# Mutating an antibody Fv against an IrrE N-terminal-like domain

The surface covered by the antibody consisted mainly of two loops and neighboring stretches of helix on the target, an IrrE N-terminal-like domain-containing protein from Eubacteriales. Heavy CDR-H2 and CDR-H3 made most of the starting contacts, and the light chain met one of the loops.

Target sequence: MNIPEIVRIGGVKYEVRYEEGLNNGTSLAYGHIDYDKTMIRLAPGLQSKQGECKTLLHEILHGVSKHFDLEIENDENTIDALARGLYMVIVDNPEMFGVVPQL

Starting design: VH: QVQLQESGPGLVKPSETLSVTCTVSGGSDGGRPEAWGWIRQPPGKGLEWIGSIFTGGATLYNPSLKSRVTISVDTSKNQFSLKLSSVTAADTAVYYCARVKLHEDRPGQTVTPLSFDHWGQGTLVTVSS VL: DIQMTQSPSTLSASVGDSVTITCRASQSVDIYVAWYQQKPGKAPKLLIYKTSTLQSGVPSRFSGSGSGTEFTLTISSLQPDDFATYYCQQFWNLAFTFGQGTKLEIK

Computed backbone of the complex, before any changes:
Amino acid sequence: MNIPEIVRIGGVKYEVRYEEGLNNGTSLAYGHIDYDKTMIRLAPGLQSKQGECKTLLHEILHGVSKHFDLEIENDENTIDALARGLYMVIVDNPEMFGVVPQL
Amino acid sequence: QVQLQESGPGLVKPSETLSVTCTVSGGSDGGRPEAWGWIRQPPGKGLEWIGSIFTGGATLYNPSLKSRVTISVDTSKNQFSLKLSSVTAADTAVYYCARVKLHEDRPGQTVTPLSFDHWGQGTLVTVSS
Amino acid sequence: DIQMTQSPSTLSASVGDSVTITCRASQSVDIYVAWYQQKPGKAPKLLIYKTSTLQSGVPSRFSGSGSGTEFTLTISSLQPDDFATYYCQQFWNLAFTFGQGTKLEIK
Repeated sequence: MNIPEIVRIGGVKYEVRYEEGLNNGTSLAYGHIDYDKTMIRLAPGLQSKQGECKTLLHEILHGVSKHFDLEIENDENTIDALARGLYMVIVDNPEMFGVVPQL
Repeated sequence: QVQLQESGPGLVKPSETLSVTCTVSGGSDGGRPEAWGWIRQPPGKGLEWIGSIFTGGATLYNPSLKSRVTISVDTSKNQFSLKLSSVTAADTAVYYCARVKLHEDRPGQTVTPLSFDHWGQGTLVTVSS
Repeated sequence: DIQMTQSPSTLSASVGDSVTITCRASQSVDIYVAWYQQKPGKAPKLLIYKTSTLQSGVPSRFSGSGSGTEFTLTISSLQPDDFATYYCQQFWNLAFTFGQGTKLEIK
């Protein structure tokens, strides 16, 4: 799974950027979604590429949950478990998720 | 069960670069981020943190050493390395590698380095003419 | 740069005693303090993290408390195996700092 420059969520374009120094002075952030600026920020170098993909799915699930006013948007445990689970479903079933050969 | 083992030169001349490598075994299942650190201890003295590195290559350095320190990771060999440049006798120490204990304050969102929960046995590096 | 100052530097006690080691931070570090035990010729061993949480496999006679700038490690009912040097450690503002150590000796 590749990290795109843009992700569309509910018809809204979110810019995906790597941002160094995502932190609050002590805790480091893997990622963050900014609804006002329509931006997803990812921290470089804290985790493997696989981990960054899971973090992107985590932020996308926040975006989807926000778009539909779902209560799980405030439940980090549920969002993270869904992100990790969906990542595995996607990588284990590539043909289902639009991995189409181009000639 | 994680295990760490340092490999170093034993003796380094003043003004040269000290290089130590840590080999990690019994390690990660790849699901959560990992980080590793370098800590040194001059003979008969206390512990000094040198720096830490995350799996993806991000680093945190002790500000007092930052200008002389480079830490790198080689995931294909399960190794991470310390280079300390322009050494003097003050850099004589036992060099330890250790795993950073990380706490996810917000699952999947934030992580805090807390402590060092697994240590190598250490390798003495002496800086001498 | 946050400094951690331990007291006392050396502590003498007998088997069965209870002892307390104090660590003071130069500014608040909230609860982000850990404690280590180190025996001669060995690597340090993590005892406590986040001020009061015992590391797996550490006896319950070890306990930690404090917040902000002042932290304590208490060892109740000292055992012969507890004679060692103890270090506190903080993590704040993306940096680790250790205290200078406290040597616990048998009377």

All structures and binding outcomes were computed, and none was measured. Each round mutated the incumbent, the best design up to that point. Binder residues are labeled heavy or light, and numbering is sequential along each chain.

## 1. Light Y32D and F91Y

Light Tyr32 and Phe91 both rested against target Thr26. Light Y32D with F91Y amounted to a predicted downgrade to binding, and the starting design stayed. The variant could not be placed reliably on the target. Trading an aromatic ring for a short acid may have removed useful packing, but the two mutations were not separated.

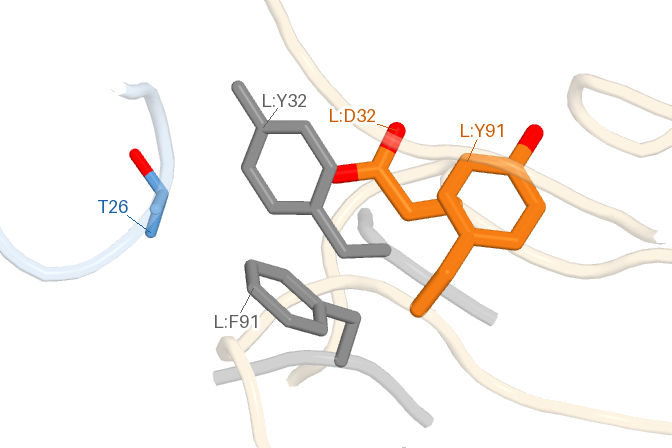
Light Y32D and F91Y near target Thr26, with old side chains gray, new ones orange and target residues blue. The close-ups each come from a single predicted structure, whose polar contacts are dashed; the text follows the consensus of the predictions, so the two can differ.

## 2. Light L94E

Light Leu94 touched target Thr26 and Leu28 and shared a backbone hydrogen bond with Gly25. With L94E applied, binding was expected to weaken, and the mutation was dropped. The glutamate lost those contacts and instead hydrogen-bonded to target Asn23. A charged group was probably a poor substitute beside the nonpolar target Leu28.

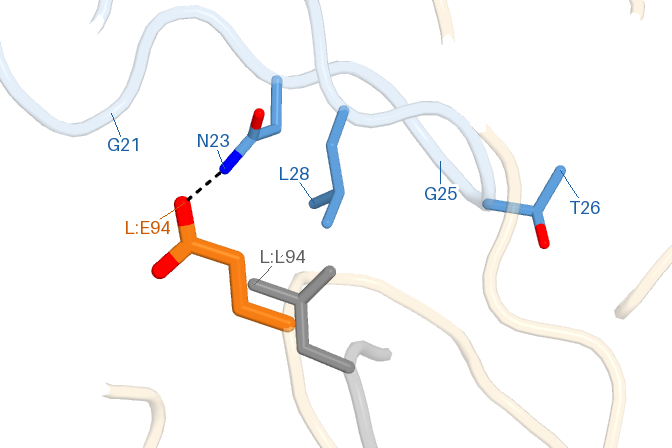
Light L94E with target Asn23, Gly25, Thr26 and Leu28.

## 3. Heavy F54Y and V111R

Heavy Phe54 lay against target Leu28 and Leu46, while heavy Val111 touched target Tyr30 and paired with the backbone of Leu28. Modeling suggested that F54Y with V111R greatly loosened binding, so neither was kept. No dependable pose emerged. Both mutations added polarity to a hydrophobic patch, and either could have been responsible.

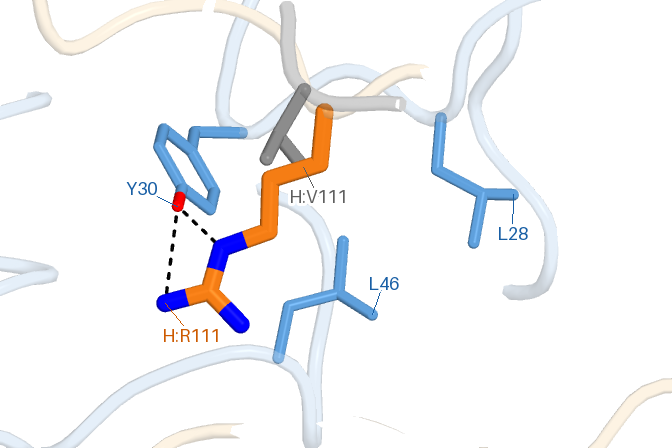
Heavy V111R with target Leu28, Tyr30 and Leu46.

## 4. Heavy A58L

Heavy Ala58, in CDR-H2, touched target Gly45 and formed a backbone hydrogen bond with it. Relative to the incumbent, A58L raised the predicted affinity and was carried forward. The leucine kept both interactions and also reached target Leu46, probably burying more hydrophobic surface. Elsewhere, heavy Pro113 met target Leu28, and light Leu94 exchanged its contact with target Thr26 for one with Asn23.

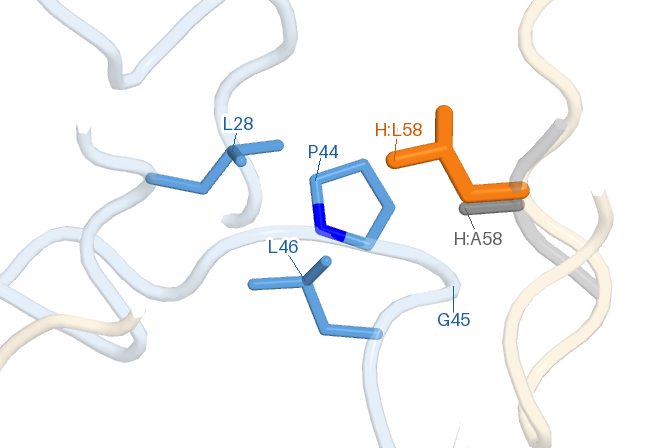
Heavy A58L with target Leu28, Pro44, Gly45 and Leu46.

## 5. Light L94N

Light Leu94 now contacted target Asn23, Gly25 and Leu28. In the L94N variant, modeled binding was much weaker than in the incumbent, which was retained. The asparagine made only a hydrogen bond to target Asn23, giving up the packing and the backbone bond to Gly25. As with glutamate, a polar contact apparently could not replace the fit of leucine.

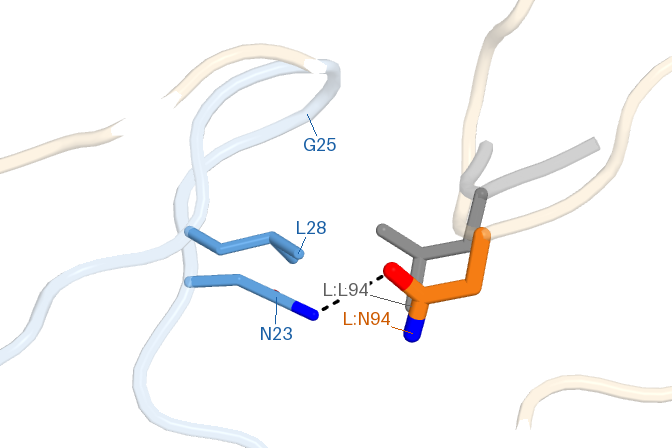
Light L94N with target Asn23, Gly25 and Leu28.

## 6. Heavy P107H and light Y32H

Heavy Pro107 sat on target Glu76 and Asn77 in a helix, and light Tyr32 on target Thr26. Heavy P107H with light Y32H was a computed downgrade and was discarded. Both histidines kept their partners, and the heavy one hydrogen-bonded to target Asn77, but heavy Asp105 and Arg106 each lost a contact. Removing proline may have relaxed CDR-H3, although neither mutation was tested alone.

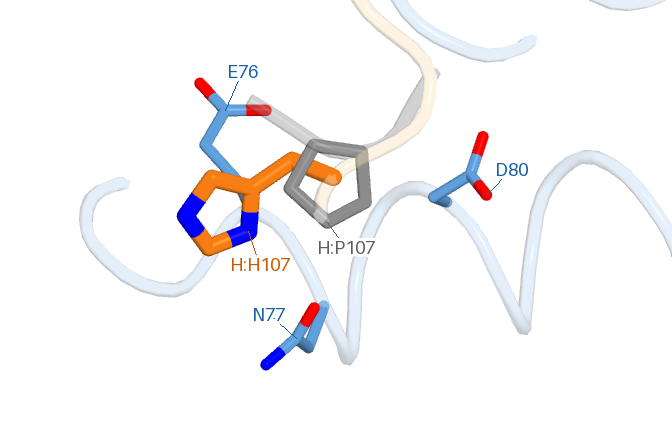
Heavy P107H with target Glu76, Asn77 and Asp80.

## 7. Heavy F54W and V111R

Heavy Phe54 and Val111 still covered target Leu28, Tyr30 and Leu46 between them. When F54W and V111R were applied, binding was predicted to weaken sharply, and the incumbent stood. The complex again could not be modeled with confidence. The arginine shared with round 3 was a plausible cause, but enlarging heavy Phe54 might also have been harmful both times.

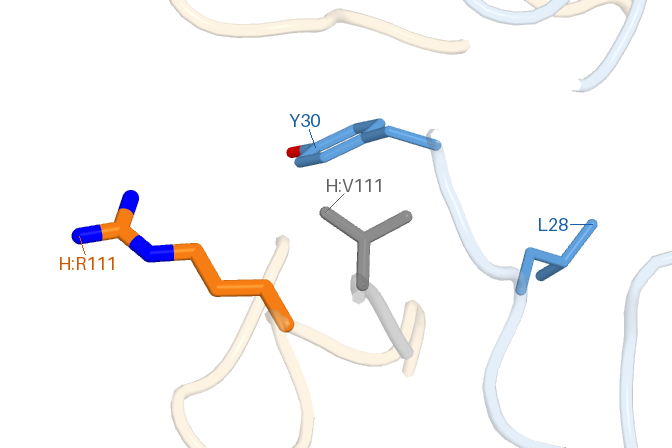
Heavy V111R, laid onto the earlier design's pose, with target Leu28 and Tyr30.

## 8. Light W92Y

Light Trp92, in CDR-L3, leaned on target Thr26. The modeled complex suggested that W92Y left binding about the same, so the incumbent remained. The tyrosine only grazed target Gly25 and Thr26, while heavy Pro33 regained contact with target Gln47. The large indole ring therefore seemed dispensable.

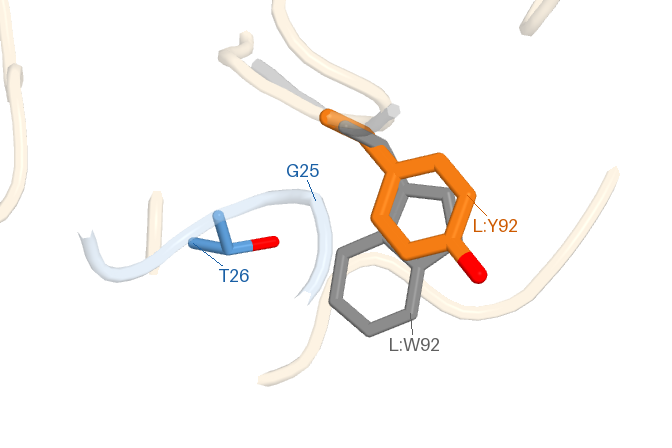
Light W92Y with target Gly25 and Thr26.

## 9. Heavy G56R and light W92Y

Heavy Gly56 formed a backbone hydrogen bond with target Gly45, and light Trp92 touched target Thr26. Together, heavy G56R and light W92Y raised the predicted affinity, and both were adopted. The arginine lay along target Gly45, Leu46, Gln47 and Ser48, although heavy positions 56 and 57 lost their backbone bonds to that loop. The tyrosine settled against target Gly25 and Thr26. Since W92Y alone had been neutral, the gain probably came from the longer reach of arginine, though the two may have cooperated.

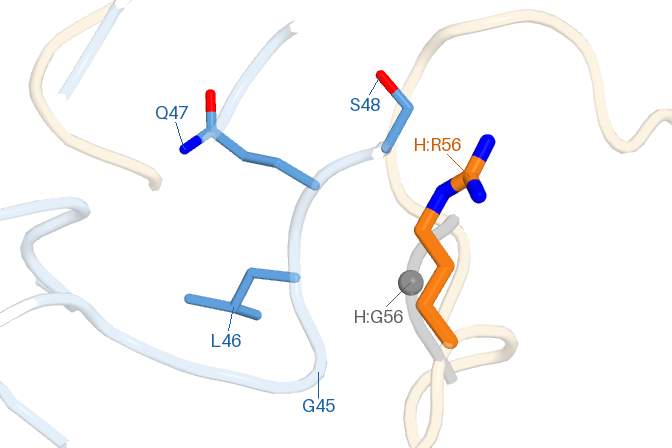
Heavy G56R with target Gly45, Leu46, Gln47 and Ser48.

## 10. Heavy P113T

Heavy Pro113, in CDR-H3, touched target Leu28. In the P113T variant, computed binding was stronger, and this design became the incumbent. The threonine had no consistent target contact, so it offered no direct explanation. It may have let the loops resettle, since heavy Leu58, Glu104 and Pro107 gained packing against target Leu28, Tyr30 and Glu76, respectively.

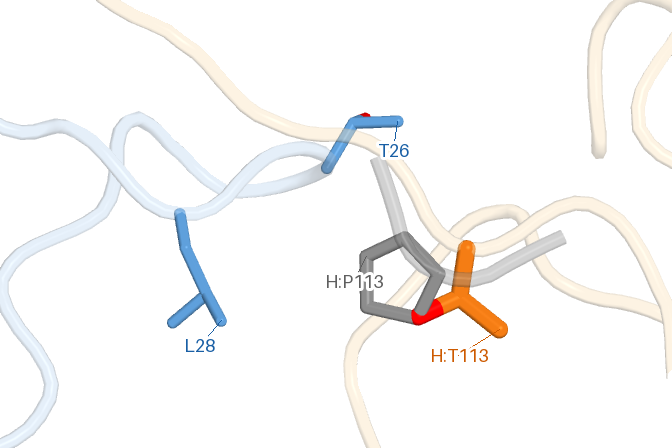
Heavy P113T with target Thr26 and Leu28.

## 11. Heavy T110S

Heavy Thr110 pressed against target Ser27. T110S represented a large predicted downgrade and was rejected. The serine merely brushed target residues Ser27 through Tyr30, and heavy Pro107 lost its helix contacts. The branched side chain of threonine may have both filled space and steadied CDR-H3.

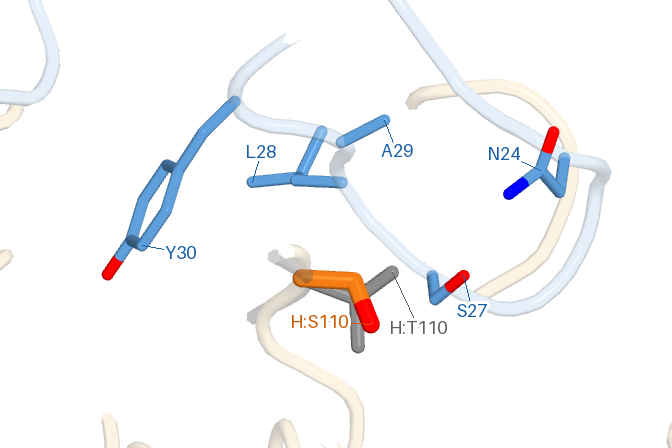
Heavy T110S with target Ser27, Leu28, Ala29 and Tyr30.

## 12. Light L94N

In this incumbent, light Leu94 packed only against target Asn23. With L94N applied, binding was expected to weaken greatly, and leucine was kept. The asparagine hydrogen-bonded to the backbone of target Gly21, while the three packing contacts gained in round 10 disappeared. The new polar contact may have shifted the antibody on the target.

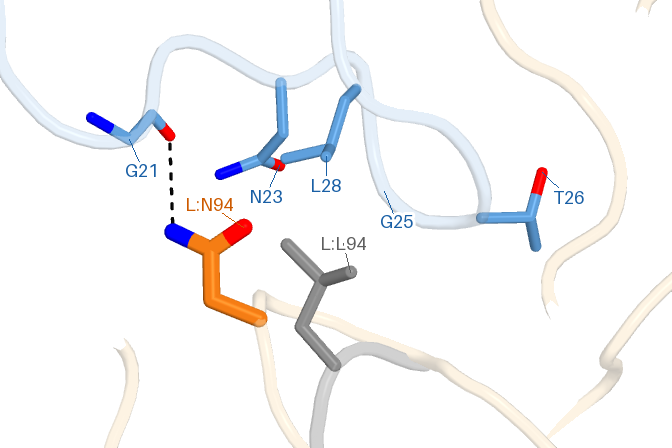
Light L94N with target Gly21, Asn23 and Leu28.

## 13. Heavy E104D

Heavy Glu104 both hydrogen-bonded to and lay against target Tyr30. Modeling suggested that E104D loosened binding severely, and it was not adopted. The variant had no trustworthy pose. Aspartate keeps the charge but is one methylene shorter, so reach toward target Tyr30 was probably what mattered.

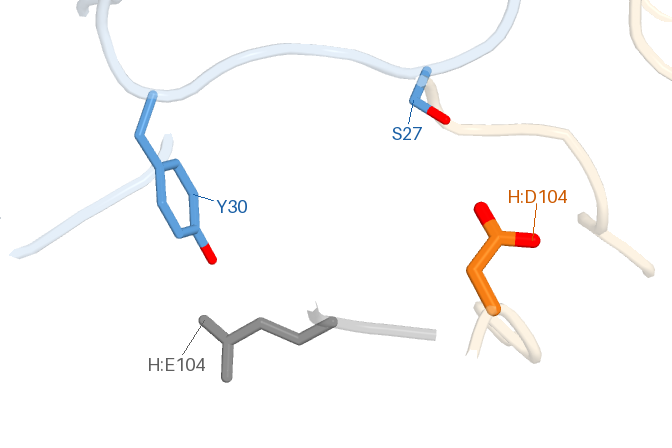
Heavy E104D, laid onto the earlier design's pose, with target Ser27 and Tyr30.

## 14. Heavy E104D and light L94N

Heavy Glu104 engaged target Tyr30, and light Leu94 touched target Asn23. Relative to the incumbent, heavy E104D with light L94N greatly lowered the predicted affinity, and the pair was dropped. The aspartate scarcely reached target Tyr30, supporting the argument from length. The asparagine hydrogen-bonded to target Gly21 and Asn23. Each mutation had been damaging alone, and neither rescued the other.

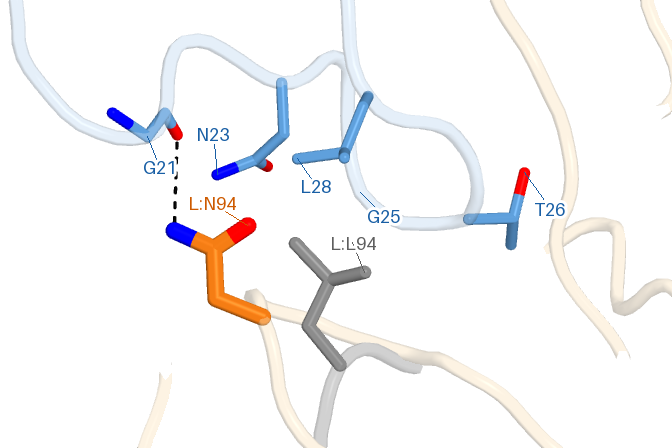
Light L94N with target Gly21, Asn23, Gly25, Thr26 and Leu28.

## 15. Heavy T112S

Heavy Thr112 hydrogen-bonded to target Ser27. In the T112S variant, modeled binding was far weaker than in the incumbent, which stayed. The serine preserved the hydrogen bond, but heavy Glu104 lost its packing against target Tyr30, and heavy Pro107 left target Glu76 and Asn77. The threonine methyl probably helped to shape the loop.

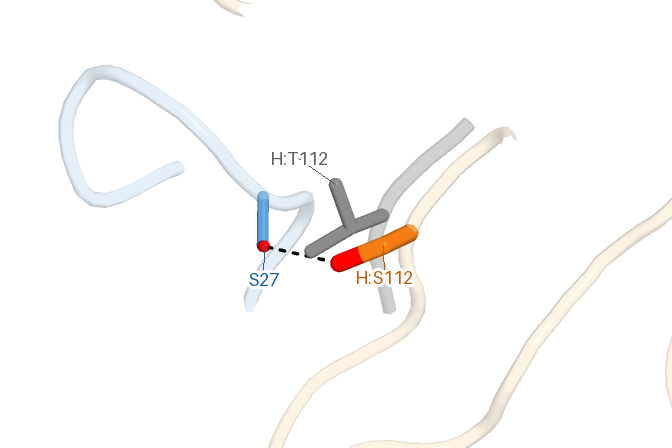
Heavy T112S with target Ser27.

## The best design and what the target favored

The best design came from round 10 and carried heavy G56R, A58L and P113T with light W92Y. It was predicted to bind far better than the start, and its interface was modeled with confidence.

Final design: VH: QVQLQESGPGLVKPSETLSVTCTVSGGSDGGRPEAWGWIRQPPGKGLEWIGSIFTRGLTLYNPSLKSRVTISVDTSKNQFSLKLSSVTAADTAVYYCARVKLHEDRPGQTVTTLSFDHWGQGTLVTVSS VL: DIQMTQSPSTLSASVGDSVTITCRASQSVDIYVAWYQQKPGKAPKLLIYKTSTLQSGVPSRFSGSGSGTEFTLTISSLQPDDFATYYCQQFYNLAFTFGQGTKLEIK

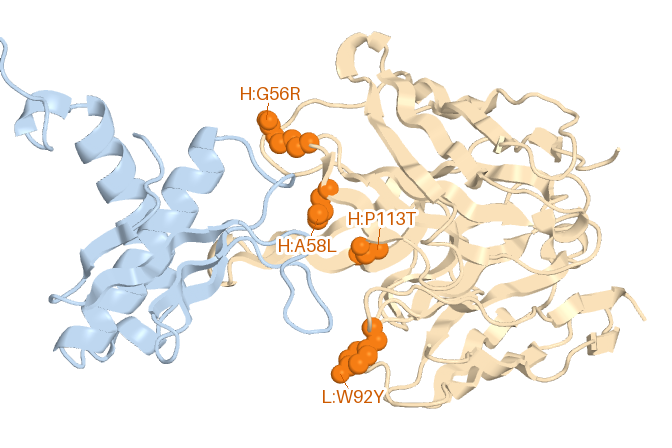
The final complex, with the target pale blue, the binder pale orange and side chains that differ from the start as orange spheres.

The predictions favored broad coverage of target Leu28 and the Gly45 to Ser48 loop by CDR-H2. Heavy Phe54, Leu58 and Leu60 supplied hydrophobic packing, and heavy Arg56 laid a long side chain along that loop.

In CDR-H3, heavy Gln109 and Val111 paired with the backbone of target Tyr30 and Leu28, while heavy Pro107 met a helix. The models preferred the length of glutamate at heavy 104, threonine over serine at heavy 110 and 112, and threonine over proline at heavy 113. On the light chain they favored nonpolar leucine at 94 and accepted either tryptophan or tyrosine at 92, with light Tyr32 resting on target Thr26.

The predictions argued against polar replacements at light 94, even ones that formed new hydrogen bonds, and against trimming a carbon from heavy 104, 110 or 112. Arginine at heavy 111, larger rings at heavy 54, histidine at heavy 107 and the changes at light 32 and 91 were also disfavored, but they were tried only in pairs, so their individual effects remained uncertain.